The target is a bacterial DUF3768 domain-containing protein, possibly just one domain of it.

Target sequence: MAQPAQASCLSAEQSRAGEIARLNDAARAGTLANSRMVFTRNLVDLLAGDADDAAIAQVRQFQNQAALLRLVRETPIDPGNDPNGERDFGVVTFLDRKIFWKVDVYENDGTFEWGAEAPWDEQTSYRVVTVMLATDY

Starting nanobody, numbered sequentially along the chain: QVQLVESGGGLVQAGGSLRLSCAASGSTFGIIIMGWYRQAPGKQRDFLAVITSKGVSKYADSVKGRFTISRDNAKNTAYLQMNSLKVEDTAVYYCAAIERGDGLDLYWGQGTQVTVSS

A model of the two together, with the target as the first chain:
């Protein structure tokens, strides 16, 4: 007995997961308008290094941040960390440390306190990409 | 939140010059670093230049000597003076700002197109 409505629902869920993954990719790449990136303080300290001069530390941090973000973009996501295919979490090694990144999706309502009702909808959702030391997780 | 608006992009012949501006608005008190990236068609977004609030700057090797970053802290505005432009400089140019808070927040502008024709 055919179940066209059930098959249609599964296809819609697969299409939604695909659109969520596309938006997560764009957020990770820095090309999504309704998004921002956050670096945890412990990660920032690693990226800045041990310079006594604050301006030198800031430049080093910015340069390492650029190198790290390139690695975040280019490192394949372990399928074991992506059971839903949404590409919202990954692991890289940088400066001999394990680094996690994740995407959290909120209602695009200015508060960013509530999970998005429709994370596949670019206009009503807002993404925060958090990059952190594994020990911050 | 911080909003970044780039301006000054456009069409220019090879060998020419353009000056990009990036104005930060909103809650700009904590901005410590401003910089520029670019993304050519089919390529990843690449670092170009960075400047701190104390005026310390650094450049990617590909633009060193041709591009100059500066900033006006009172206006929360960064500038990118681009000289001796080449066809391979064609890209969307993005301003970035880093705000210190609990951690660091990275903000991107919407981008401004620079097209260099031969």
């Amino acid at each position: 007995m055919a179940q066209p409505a059930q098959a249609s629902c599964l296809s819609a869920e697969q299409s939604r997961a695909g659109e969520i993954a596309r938006l997560n990719d764009a957020a990770r790449a820095g090309t999504l308008a309704n998004s921002r990136m956050v670096f945890t303080r412990n990660l920032v300290d690693l990226l800045a290094g041990d310079a006594d001069d604050a301006a030198i530390a800031q430049v080093r941090q910015f340069q390492n941040q650029a190198a790290l973000l390139r690695l975040v973009r280019e490192t394949p996501i372990d399928p074991g960390n992506d059971p839903n295919g949404e590409r919202d979490f990954g692991v890289v090694t940088f400066l001999d440390r394990k680094i996690f990144w994740k995407v959290d999706v909120y209602e695009n309502d200015g508060t960013f306190e509530w999970g998005a009702e429709a994370p596949w909808d670019e206009q009503t959702s807002y993404r925060v990409v958090t990059v952190m030391l594994a020990t911050d997780y | 939140q911080v909003q970044l608006v780039e301006s000054g992009g456009g069409l220019v012949q090879a060998g020419g010059s353009l000056r990009l501006s990036c104005a930060a608005s909103g809650s700009t008190f904590g901005i410590i670093i401003m910089g520029w990236y670019r993304q050519a068609p089919g390529k990843q977004r690449d670092f170009l230049a960075v400047i701190t609030s104390k005026g310390v700057s650094k450049y990617a090797d590909s633009v060193k000597g041709r591009f100059t970053i500066s900033r006006d802290n009172a206006k929360n505005t960064a500038y990118l003076q681009m000289n001796s432009l080449k066809v391979e400089d064609t890209a969307v140019y993005y301003c970035a700002a880093i705000e210190r808070g609990d951690g660091l927040d990275l903000y991107w502008g919407q981008g401004t197109q620079v097209t260099v024709s031969s």

All structures here were computed rather than measured, so every effect on binding is a prediction.

The first round made the swap G101W in the nanobody's CDR3, and the variant was predicted to bind less avidly than the baseline, the starting design. The glycine had no steady target contact, and the tryptophan variant could not be placed reliably. The loop may have needed glycine's flexibility or small size.

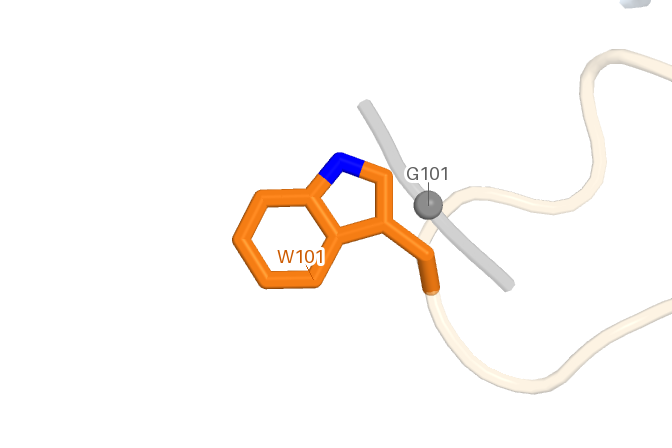
G101W laid onto the earlier pose, with the old side chain gray, the new one orange and no target residue (blue in these close-ups) near enough to draw. In every panel, a dashed line is a polar contact in that particular model; a bond that most other predictions lack is treated as absent in the text.

With I98W, also in CDR3, the modelled nanobody associated less readily than the baseline. The isoleucine had rested against F62 on a target helix, whereas tryptophan left the binding pose uncertain. Its broad ring was perhaps too large for the space.

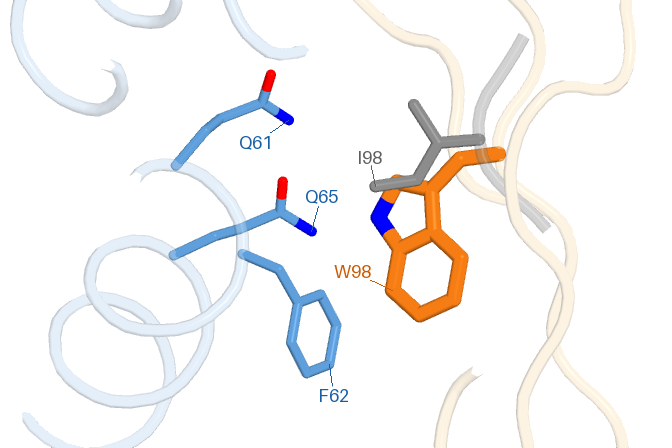
I98W with target Q61, F62 and Q65.

Introducing I33L in CDR1 brought no real shift in predicted binding. Leucine lay against target Q58 and F62 just as isoleucine had, suggesting that either hydrophobic shape would serve. The baseline was kept.

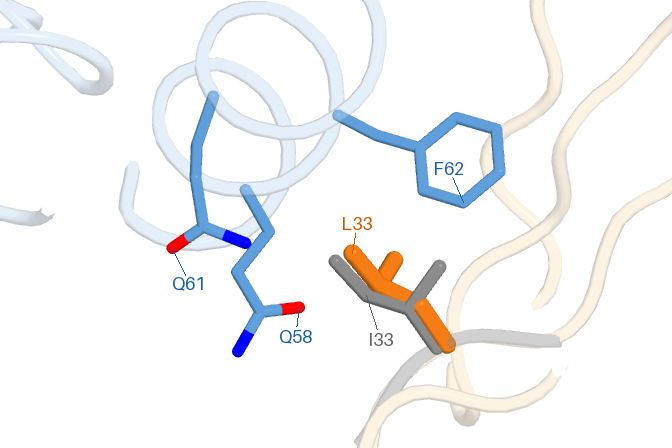
I33L with target Q58, Q61 and F62.

The CDR3 variant L106E was expected to bind less avidly than the baseline. Leucine had touched the target's strand residues M37 and F39 while its backbone hydrogen-bonded to M37. Glutamate yielded no dependable pose, plausibly because a charge is costly to bury among nonpolar side chains.

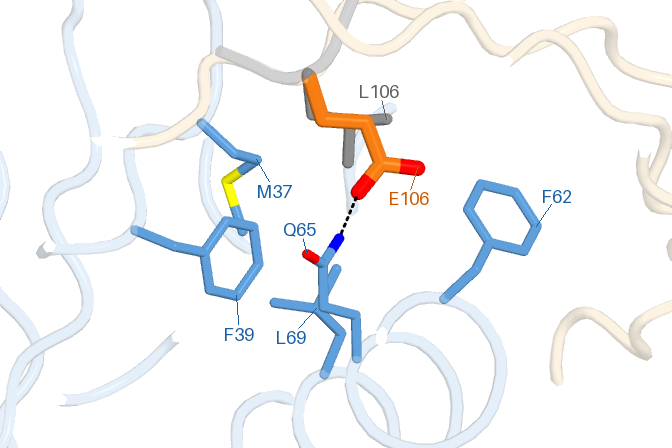
L106E with target M37, F39, F62, Q65 and L69.

L106F gave a nanobody predicted to associate more readily, and it became the baseline. In place of leucine's contacts with the target strand, phenylalanine met F62, Q65, A66 and L69 on the helix. The larger ring probably filled this mostly nonpolar space better. Framework Q44 of the nanobody also gained a hydrogen bond to target R70.

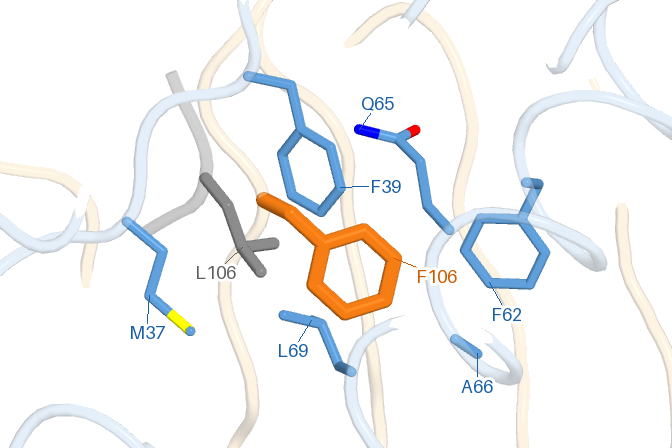
L106F with target M37, F39, F62, Q65, A66 and L69.

Adding L104Y in CDR3 produced a large improvement in predicted binding. The leucine had touched target F39, T40, R41 and V44. Tyrosine kept the backbone hydrogen bond to F39 and lay against R41, V44 and Q61, a partly polar surface that may suit a ring tipped with a hydroxyl. Nearby, nanobody I98 reached target Q65, and the backbone of nanobody G101 bonded to target R41. The baseline now carried L104Y/L106F.

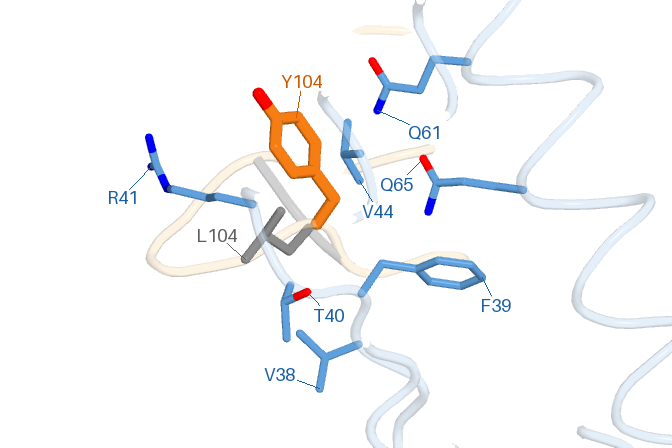
L104Y with target V38, F39, T40, R41, V44, Q61 and Q65.

The F106I variant was predicted to bind far less avidly. The backbone hydrogen bond to target M37, present in the baseline model, survived, but isoleucine touched F39 instead of the helix residues F62, Q65, A66 and L69. Nanobody A96 and I98 also lost contacts with that helix. Hydrophobicity alone seemed insufficient without the ring's reach.

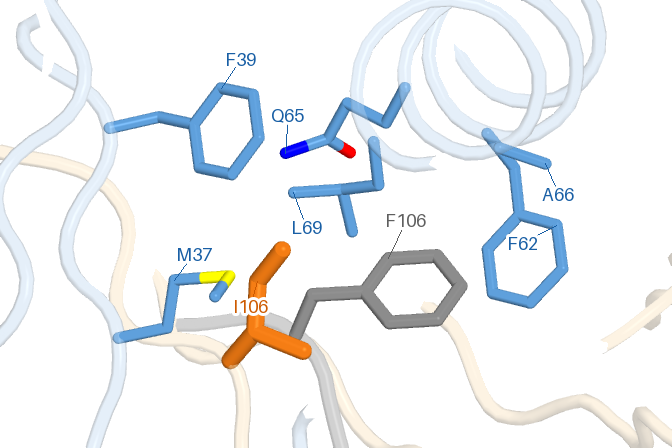
F106I with target M37, F39, F62, Q65, A66 and L69.

With I98M, the modelled partners associated much less readily than in the baseline. Methionine retained isoleucine's contacts with target Q61 and F62 but missed Q65. Elsewhere, nanobody F47 left target F62, and nanobody G101 lost its bond to target R41. Together with the tryptophan result, this suggested a site that preferred a compact, branched side chain.

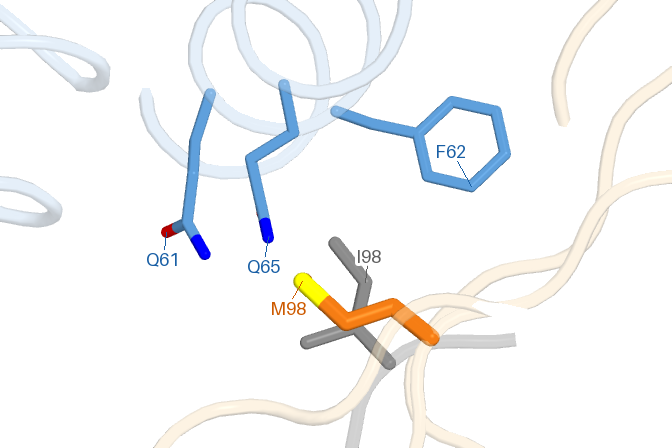
I98M with target Q61, F62 and Q65.

Introducing D102G in CDR3 caused a steep decline in predicted binding. The aspartate's backbone had hydrogen-bonded to target R41, while glycine made no lasting contact. The bond from nanobody G101 to R41 also disappeared, as did the contact between nanobody Y104 and target Q61. Although glycine can make the same backbone bonds, its freedom may have loosened the turn.

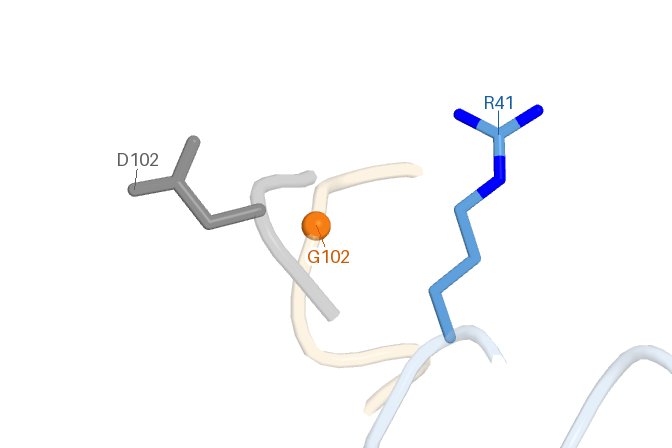
D102G with target R41.

The CDR3 variant D105N was expected to bind about as well as the baseline and was not retained. Aspartate had formed a salt bridge with target R36, whereas asparagine only grazed R36, M37 and V38. The salt bridge apparently offered little net benefit.

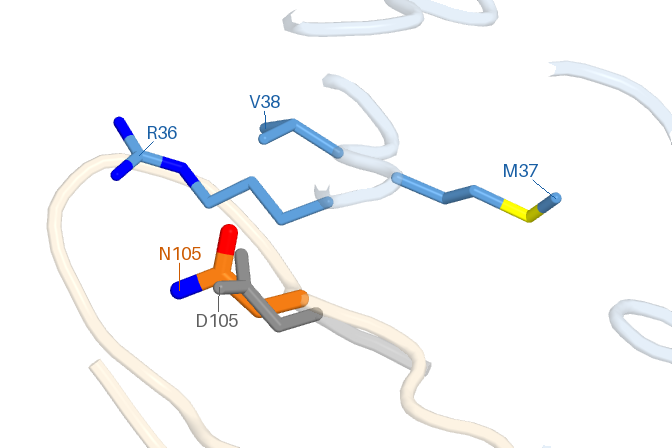
D105N with target R36, M37 and V38.

R100Y, in the same loop, gave a nanobody predicted to associate far less readily. The arginine had sat near the similarly charged target R41, a seeming liability. Yet tyrosine merely brushed target Q58, and nanobody G101 and D102 both lost their backbone bonds to R41. Arginine may have supported the loop's shape, though its own contacts did not show how.

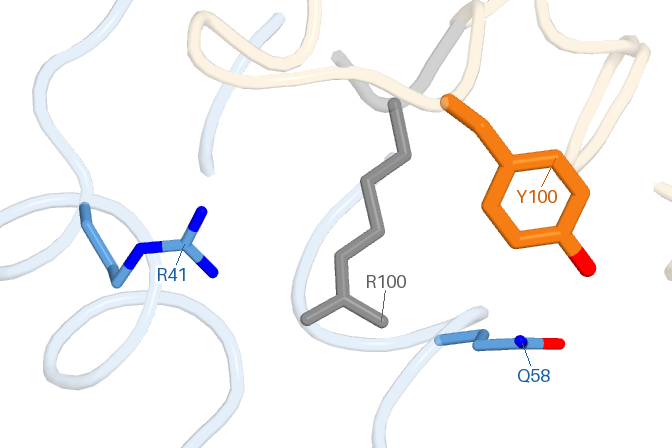
R100Y with target R41 and Q58.

Placing I33D in CDR1 brought a sharp fall in predicted binding. Isoleucine had lain against target Q58 and F62, but the aspartate variant had no trustworthy pose. Since leucine had been tolerated, the likely problem was a charge where the F62 ring needed nonpolar cover.

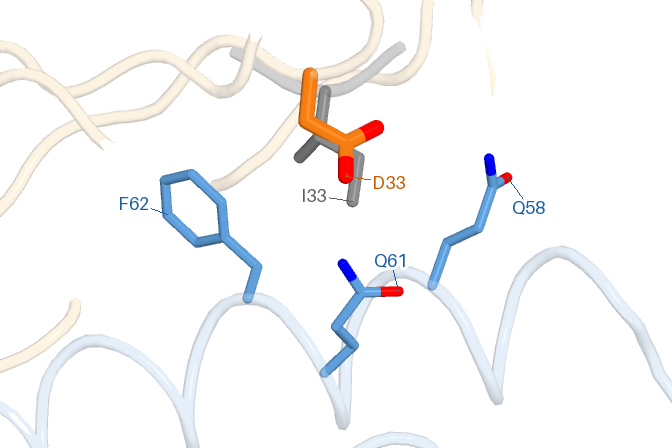
I33D with target Q58, Q61 and F62.

The D105V variant was predicted to bind more avidly, and the baseline became L104Y/D105V/L106F. Like asparagine, valine gave up the salt bridge to target R36 and only skimmed R36, M37 and V38, so contacts did not explain the gain. Valine favors an extended backbone, and may have steadied the segment in which nanobody residues 104 and 106 paired with the target strand.

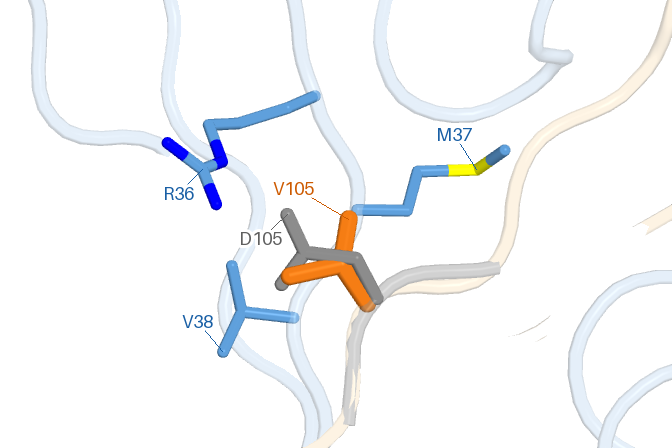
D105V with target R36, M37 and V38.

With Y107R in CDR3, the modelled nanobody associated about as readily as the baseline, which stayed unchanged. Tyrosine had no consistent target contact, and arginine came only lightly against target S35, R36 and Y126, while nanobody W108 lost touch with target A66. The position seemed peripheral.

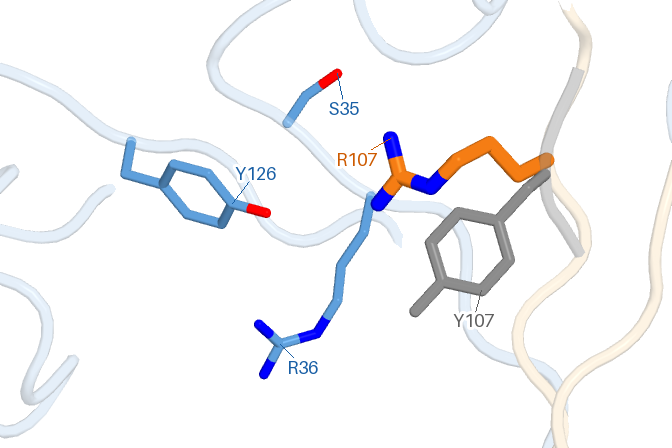
Y107R with target S35, R36 and Y126.

Introducing F106R led to a large decline in predicted binding. Phenylalanine had fitted against target F62, Q65, A66 and L69, with its backbone bonded to M37, but arginine left no reliable pose. As with glutamate, the site appeared to reject a charge.

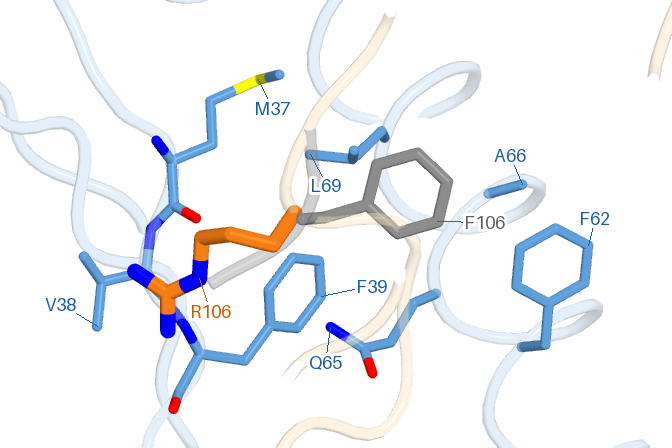
F106R laid onto the earlier pose, with target M37, V38, F39, F62, Q65, A66 and L69.

The best design overall was L104Y/D105V/L106F, which had a confidently modelled interface and was predicted to bind far better than the starting nanobody.

Final sequence: QVQLVESGGGLVQAGGSLRLSCAASGSTFGIIIMGWYRQAPGKQRDFLAVITSKGVSKYADSVKGRFTISRDNAKNTAYLQMNSLKVEDTAVYYCAAIERGDGYVFYWGQGTQVTVSS

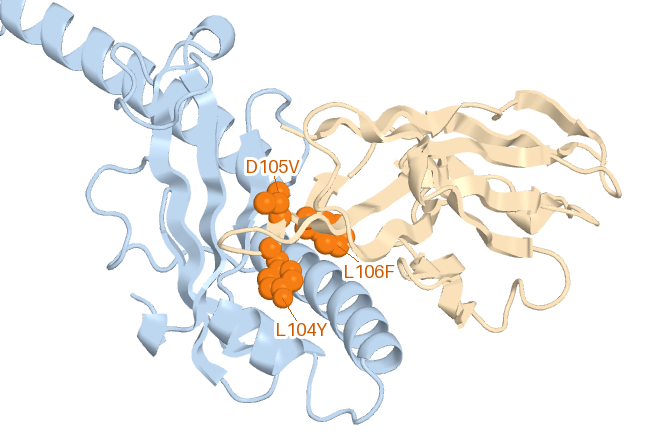
The whole final complex, with the target pale blue, the nanobody pale orange and the side chains that differ from the start as orange spheres.

For this target, the predictions favored nonpolar cover around its helix residue F62, supplied by nanobody I33, Y37, F47, V50, A96, I98 and F106. Position 33 accepted isoleucine or leucine, position 98 did best with isoleucine, and position 106 with an aromatic ring. They also favored pairing CDR3 with the target strand through backbone bonds to M37 and F39, with tyrosine at nanobody position 104 and valine at 105. The nanobody's R100, G101 and D102 were best left intact beside target R41.

The models argued against charges at nanobody positions 33 and 106, a smaller aliphatic side chain at 106, and bulkier or more flexible ones at 98. Charge pairing alone was a poor guide: the salt bridge to target R36 was dispensable, while replacing the arginine near target R41 with tyrosine greatly weakened predicted binding.